Mutations at the interface of a minibinder with a thioredoxin family protein

The target is a thioredoxin family protein from a Syntrophomonadaceae bacterium, with the sequence: MGQEKILVEVYDGIAGGCSSCAGCSAQGDCGPGVSPAEATAELAKELTQSFGAGVEVQFIDTKDQGIQEYAQLWPLLRNGYQFPFVFIGGRPRMAGGIHIEKIKEFIGEFTVNQQ

The starting design is a minibinder of 94 residues: SKKEERERNFLKFIMEDLRIIYEKLKERGLEKIAEKILKLFKIDPKDVKKILEAIKEIIEDFEKNAGDENKDILYQLKQIYLFLAAFYRKLAAN

Computed backbone of the complex, before any changes:
């Protein structure tokens, strides 16, 4: 079969509100829970299990490199969307969380439509 | 270089966001805070530390004096501060 891989990119970055609000725990990563990196590893495991070599998952941590290197994120940030961001096939599909079952549904529909 | 071009474009993006915030503040009648934003445009864009200090003071004034109905603007300004601070930390590391 051809080299048809669906690229899933997960961007992590500086969470808003949490760094400027003492005692605020409404912003995802502030409390006990799964970090975006851990969630992406779980996503990669689930997508490999469901789709094998038909999908590739990349995790991009923008906290160290800075968002100045990722101009594709700037419009999302300007419009108030928050990390993490999920890009599928180079297009933004999800913000504010990593919803594995929805991602699996989208990829399943995407592969059916390409046949 | 392409790195310098991206950094210049990022600072331009940040300044455009500050202009948007300025216009929103004017539309909502927050003239005193809007005038403080306007003063940021007189700072040398390369003096990121000075811009950060000024934005921090504006955020503190906003928290004291703007009502809850303007928290959306406050969050936007805080996001700008965080991204610019991360950029400044990267510059200082080089």

All structures and binding outcomes described here are computed predictions, and none comes from an experiment.

The first variant combines Asn9→Ala in helix 1 of the binder with Leu82→Asn in helix 4, where the original residues rest against the target's Trp74 and Ile14, respectively. It ranks better than the starting design and becomes the parent sequence, on which further mutations are made. Both new residues keep the same partners. Alanine may suit the helix and the nonpolar face of tryptophan, but neither mutation can be credited alone.

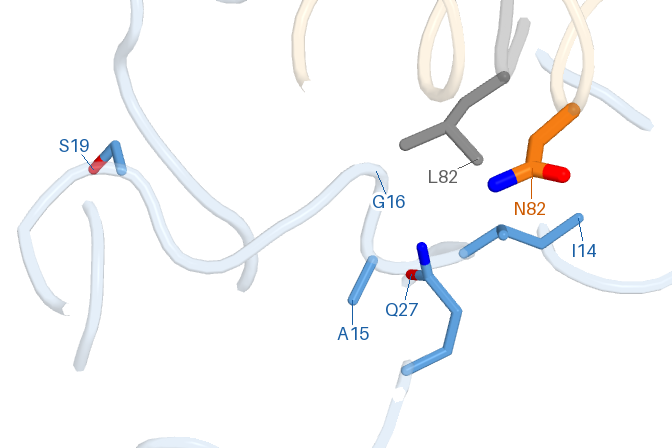
Leu82→Asn near target Ile14, Ala15 and Gly16, with the old side chain in gray, the new one in orange and target residues in blue. Dashes in these pictures mark polar contacts in a single prediction; the discussion ignores those that don't recur across predictions.

Asp17→Ser and Ile20→Val both lie beside the target's Arg78, which forms a salt bridge with the aspartate and only grazes the isoleucine. The pair is predicted to bind more tightly and is carried forward. Both smaller residues pack against Arg78. The binder's Phe13 gives up a backbone hydrogen bond to that arginine but reaches target Ile67 and Leu77, while binder Gln76 gains a hydrogen bond to the Arg78 backbone. A closer overall fit may outweigh the lost salt bridge.

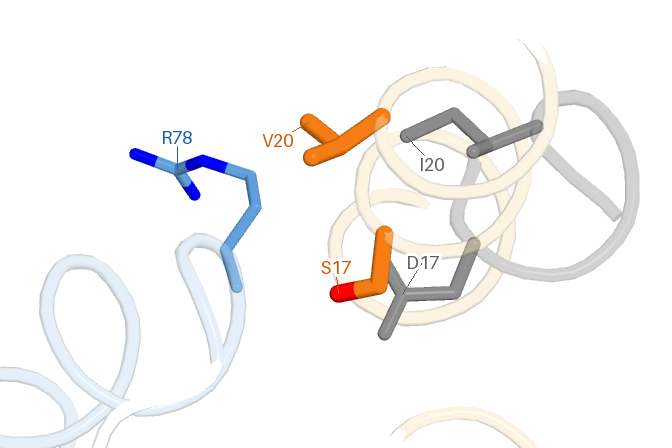
Asp17→Ser and Ile20→Val beside target Arg78.

Arg6→His replaces the salt bridge partner of target Glu69, and the accompanying Gln79→Asn shortens a residue that hydrogen bonds to the backbone of target Ile14. This variant ranks worse, so the parent sequence stands. His6 contacts the target's Gln68 backbone and Trp74 instead, and Asn79 finds no lasting partner. The loss of charge at one site or of reach at the other could be responsible.

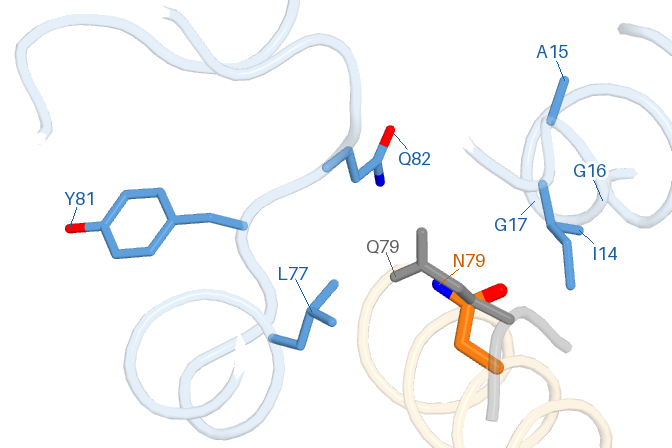
Gln79→Asn near target Ile14, Ala15, Gly16 and Gln82.

Phe13→Gly removes a helix 1 ring that lies against Ile67, Trp74, Leu77 and Arg78 of the target. The variant ranks far worse, and no reliable complex is predicted. Since the mutation stands alone, the loss belongs to this position. Glycine probably leaves a hydrophobic patch uncovered and may also loosen the helix.

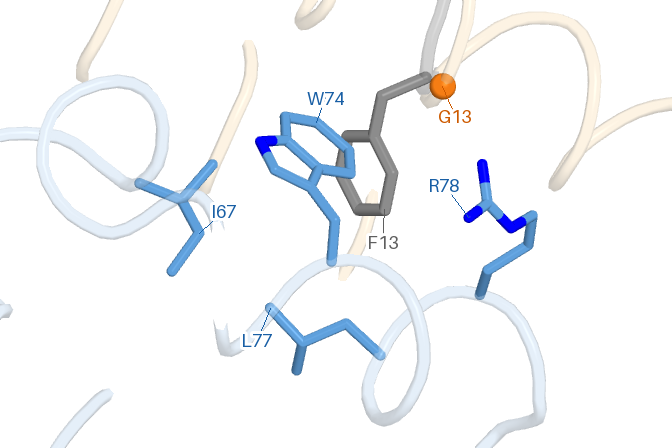
Phe13→Gly among target Ile67, Trp74, Leu77 and Arg78.

Arg6→Phe and Glu16→Arg change two helix 1 residues that form salt bridges with target Glu69 and Arg78, respectively. Predicted binding is much weaker, and the binder's placement becomes uncertain. Neither charge pair is possible any longer, and the new arginine may repel Arg78.

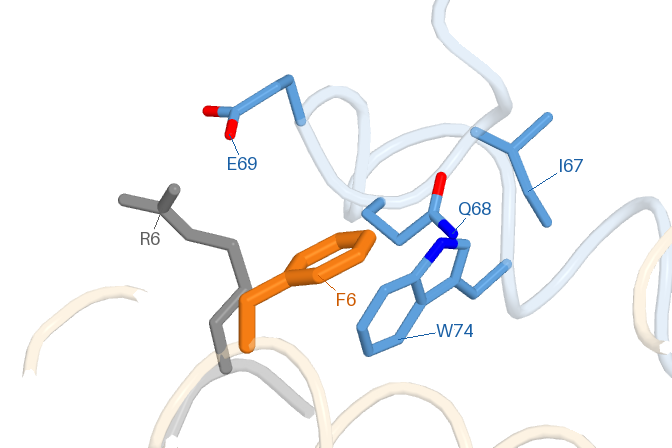
Arg6→Phe near target Gln68, Glu69 and Trp74, laid onto the pose of the parent sequence.

Lys71→Arg alters a helix 4 residue that just brushes target Ala22. The ranking is essentially unchanged, and the mutation is not retained. Arginine makes no persistent contact, which suggests that this peripheral position does little to distinguish two positive side chains.

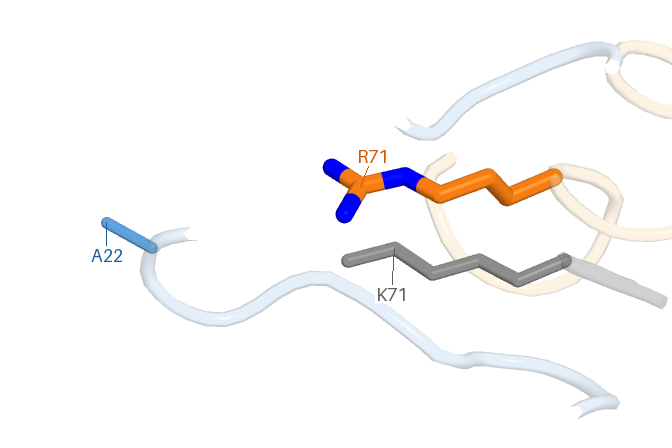
Lys71→Arg near target Ala22.

Ala9→Ile enlarges a residue that sits against target Trp74, while Gln79→Val replaces the amide bonded to the backbone of target Ile14. Together they underperform the parent sequence by a wide margin in silico, with no dependable binding mode. The valine side chain cannot supply that hydrogen bond, and isoleucine may crowd the tryptophan.

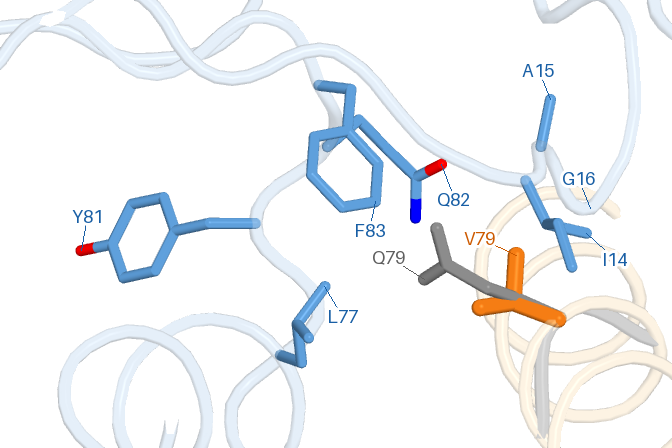
Gln79→Val near target Ile14, Leu77 and Gln82, superimposed on the pose of the parent sequence.

Lys24→His, Asn82→Ser and Ala86→Gly are made together. In the parent sequence, Lys24 lightly touches target Asn79 and Gly80, and Ala86 skims target Ile14. Asn82 packs against Ile14 and by now also hydrogen bonds to the backbone of target Ala15. The variant ranks worse. Ser82 keeps only a glancing contact with Ile14, the other two new residues have no stable partner, and binder Gln76 loses its bond to target Arg78. Serine may be too short to hold the target loop, and glycine may weaken helix 4.

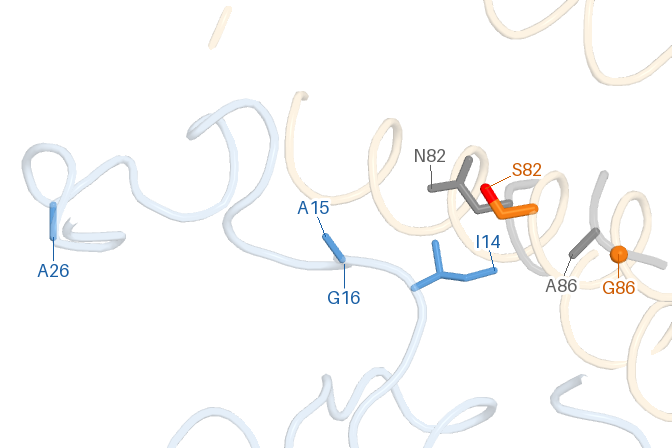
Asn82→Ser and Ala86→Gly beside target Ile14, Ala15 and Gly16.

Val20→Lys and Lys78→Phe replace binder residues that lean on the target's Arg78 and Gly16, respectively. The result ranks far worse, and the binder cannot be placed with confidence. Lysine would bring a positive charge close to the arginine, and a rigid ring may fit poorly against the glycine-rich loop, though the two effects cannot be separated.

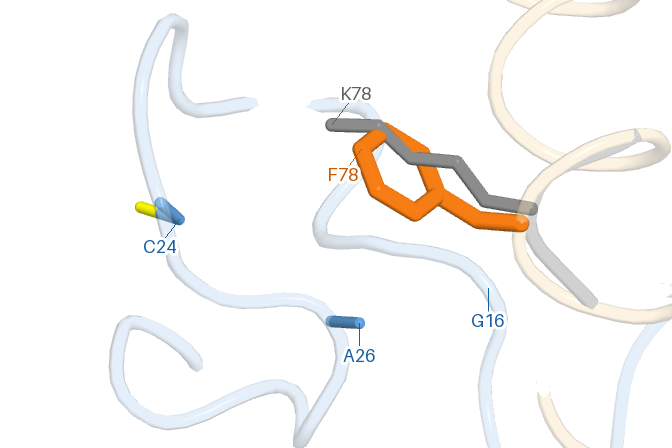
Binder Lys78→Phe near target Gly16, Cys24 and Ala26, laid onto the pose of the parent sequence.

Tyr75→Glu and Asn82→Trp both face that same target loop, where the tyrosine covers Gly16 and Gly17 and the asparagine engages Ile14 and Ala15. The variant is predicted to bind far more weakly. Glu75 scarcely reaches target Ser19, Trp82 touches Ile14 without bonding to Ala15, and binder Gln79 loses its hydrogen bond to Ile14. The loop's exposed backbone seems to favor a flat covering surface and well-placed amides.

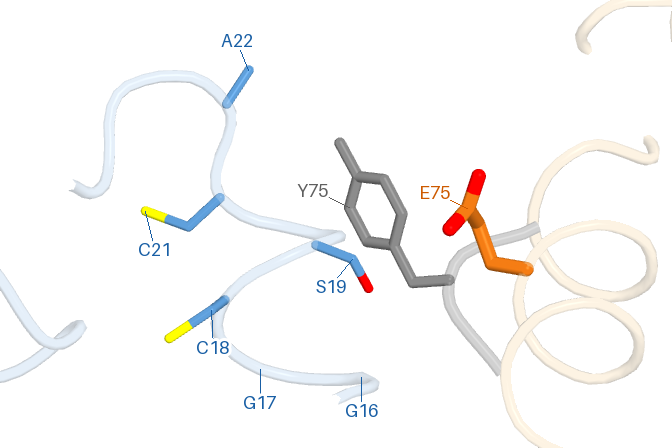
Tyr75→Glu beside target Gly16, Gly17 and Ser19.

The next variant carries Phe10→Thr, Lys78→His and Lys90→Thr. The original phenylalanine packs against target Ile67, Gln68 and Trp74, while the two lysines meet target Gly16 and the Gln65 backbone, respectively. It ranks far worse and yields no trustworthy complex. Removing a large ring from the hydrophobic patch is a plausible cause, although either lysine mutation may contribute.

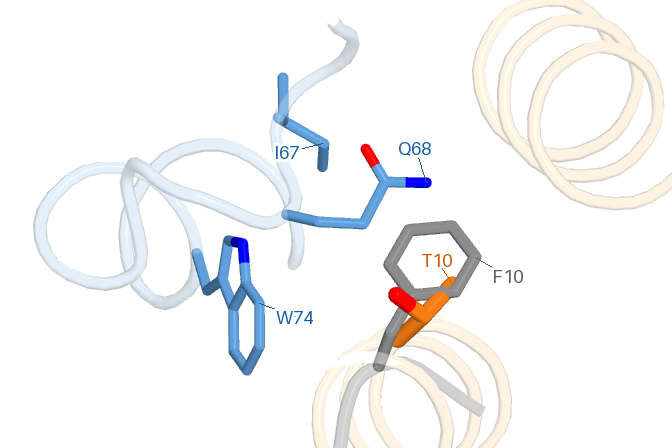
Phe10→Thr near target Ile67, Gln68 and Trp74, shown in the pose of the parent sequence.

Gln79→Met changes the hydrogen bond partner of target Ile14, and Phe83→Leu changes a binder ring surrounded by the target's Ile14, Ile67, Leu77 and its own Phe83. This pair underperforms in silico. Met79 trades the hydrogen bond for packing against Leu77, Leu83 retains only Ile67, and binder Phe13 loses touch with Ile67. Hydrophobic character alone appears insufficient, as leucine fills less space and methionine lacks the amide.

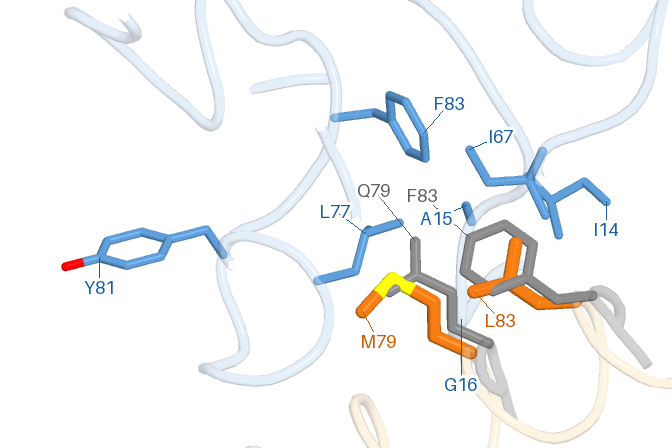
Gln79→Met and Phe83→Leu in the binder, among target Ile14, Ile67, Leu77 and Phe83.

Glu16→Lys reverses the charge paired with target Arg78, while Tyr75→Phe takes the hydroxyl off the ring covering target Gly16 and Gly17. Much weaker binding is predicted. Lys16 hardly meets Arg78, and Phe75 lies against target Gln82 instead. The binder also loses the Arg6 salt bridge and the hydrogen bonds from Gln79 and Asn82 to the loop. Charge repulsion, the shifted ring or both may unsettle the wider interface.

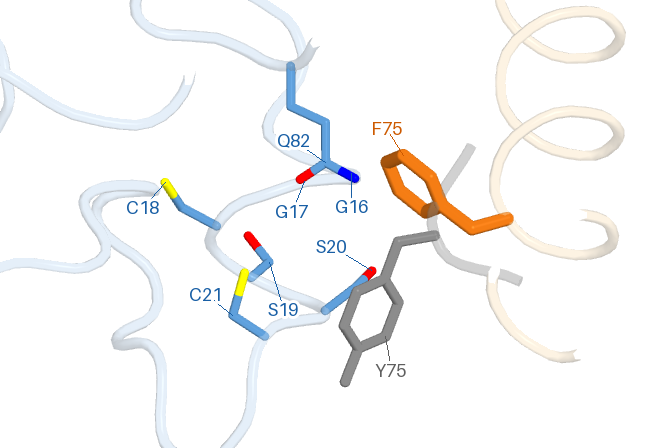
Tyr75→Phe near target Gly16, Gly17 and Gln82.

Val20→Tyr, Gln76→Asp and Gln79→Leu span both contacting helices. On the target, the valine touches Arg78, the first glutamine bonds to the Arg78 backbone and rests on Gly80, and the second bonds to the Ile14 backbone. The variant ranks far worse, leaving the binding mode unresolved. Neither aspartate nor leucine can donate a side-chain hydrogen bond as glutamine does, and tyrosine may be too bulky beside Arg78.

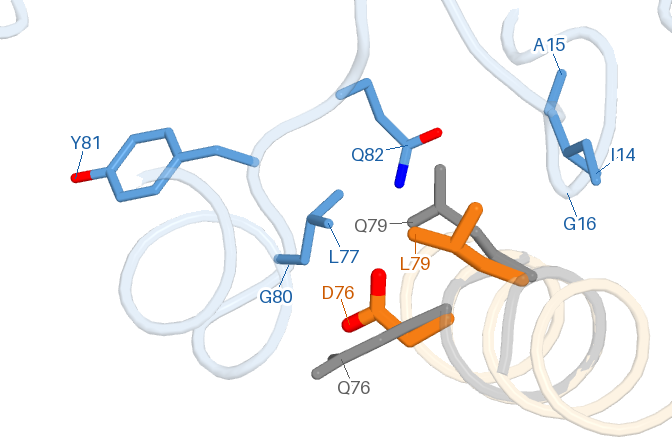
Gln79→Leu and Gln76→Asp near target Ile14, Leu77 and Gly80, laid onto the pose of the parent sequence.

Phe10→Glu and Glu16→Asn replace the ring on target Ile67, Gln68 and Trp74 and the acid paired with target Arg78. The combination heavily underperforms in silico, and no convincing complex emerges. Burying a carboxylate in a largely nonpolar site is probably costly, and neutralizing position 16 may add to the loss.

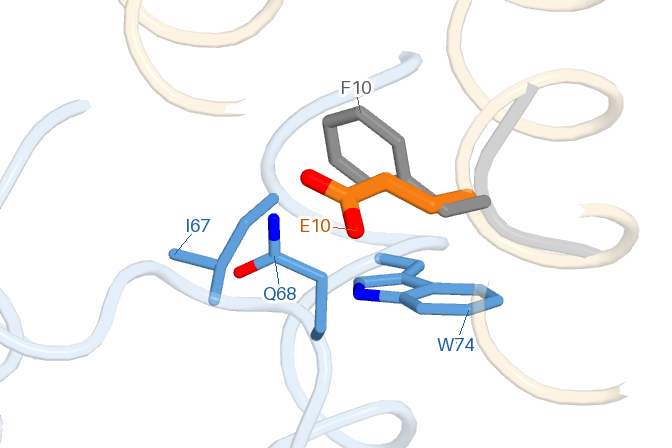
Phe10→Glu near target Ile67, Gln68 and Trp74, superimposed on the pose of the parent sequence.

Arg6→Lys exchanges a residue that both packs against target Glu69 and forms a salt bridge with it. The variant outperforms the parent sequence in silico and takes its place. Lysine keeps the salt bridge without the packing, and binder Phe87 loses contact with target Gln68. The retained charge may explain why lysine is tolerated, but the contacts do not explain the gain.

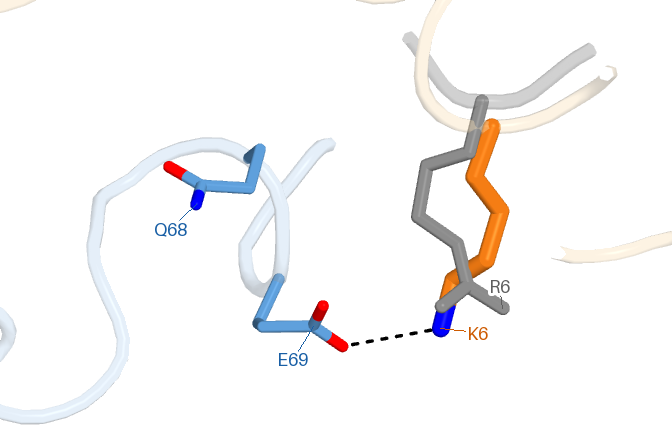
Arg6→Lys beside target Gln68 and Glu69.

Gln76→Thr and Gln79→Lys revisit two binder amides, the first engaging the target's Arg78 backbone and Gly80, the second bonding to target Ile14 and lying along Ala15 and Gly16. The variant ranks far worse than the new parent sequence, with no well-defined placement. Threonine may be too short to reach the backbone, and lysine may bring an unpaired charge into the interface.

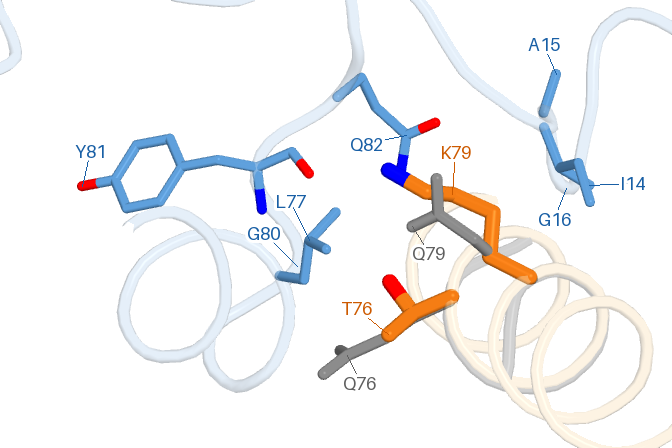
Gln79→Lys and Gln76→Thr near target Ile14, Leu77 and Gly80, shown in the pose of the parent sequence.

Glu16→Asp, Ile55→His and Gln76→His change, in turn, the salt bridge partner of target Arg78, a helix 3 residue with no regular target contact, and the amide at the Arg78 backbone and target Gly80. This variant is predicted to bind more tightly, and all three mutations are kept. Asp16 packs against Arg78 without the salt bridge, and His55 still has no steady partner on the target. His76 hydrogen bonds to the backbone of target Leu77, Arg78 and Gly80 and packs against target Asn79 and Gly80. Elsewhere, binder Phe87 regains target Gln68, and binder Lys90 loses its bond to the backbone of target Gln65. The fit of the His76 ring to this turn is an appealing explanation, although no variant isolates it.

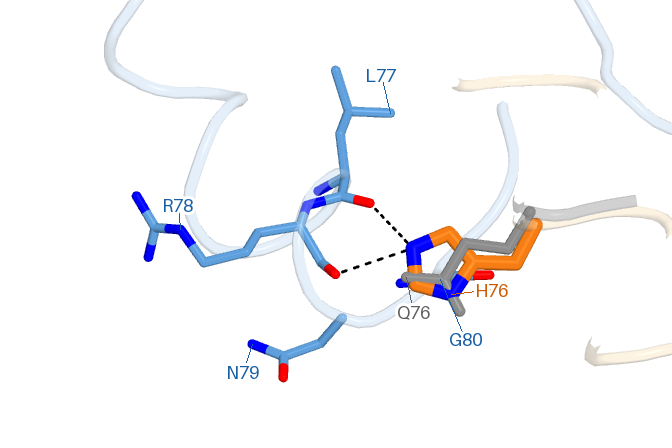
Gln76→His beside target Leu77, Arg78, Asn79 and Gly80.

That variant is the best design overall and ranks far better than the start. It carries Arg6→Lys, Asn9→Ala, Glu16→Asp, Asp17→Ser, Ile20→Val, Ile55→His, Gln76→His and Leu82→Asn, giving the sequence: SKKEEKERAFLKFIMDSLRVIYEKLKERGLEKIAEKILKLFKIDPKDVKKILEAHKEIIEDFEKNAGDENKDILYHLKQIYNFLAAFYRKLAAN

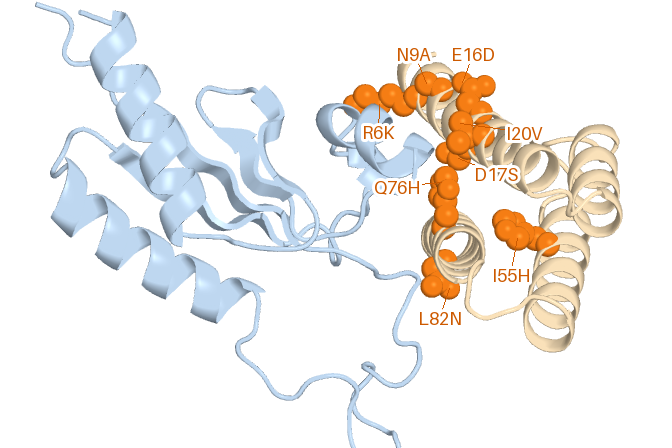
The final complex, with the target in pale blue, the binder in pale orange and side chains that differ from the start as orange spheres.

Against this target, the predictions favor an aromatic center, with phenylalanines at binder positions 10, 13 and 83 covering the patch around target Ile67, Trp74 and Leu77. The evidence is most direct for position 13, since the others change only alongside further mutations. Around this center they favor polar side chains that can reach exposed target backbone: histidine at 76 for the stretch from Leu77 to Gly80, glutamine at 79 for Ile14, and asparagine at 82 for Ala15. Tyrosine at 75 covers the adjoining target glycines.

Along binder helix 1, the favored designs place lysine at 6, near target Glu69, and alanine at 9, against target Trp74. They surround target Arg78 with an acidic residue at 16 and small residues at 17 and 20, although a salt bridge there appears dispensable. The predictions, mostly from combined mutations, argue against positive charge beside Arg78, smaller or charged replacements for the central phenylalanines, and giving up the amides at binder positions 79 and 82 that hold the target's glycine-rich loop.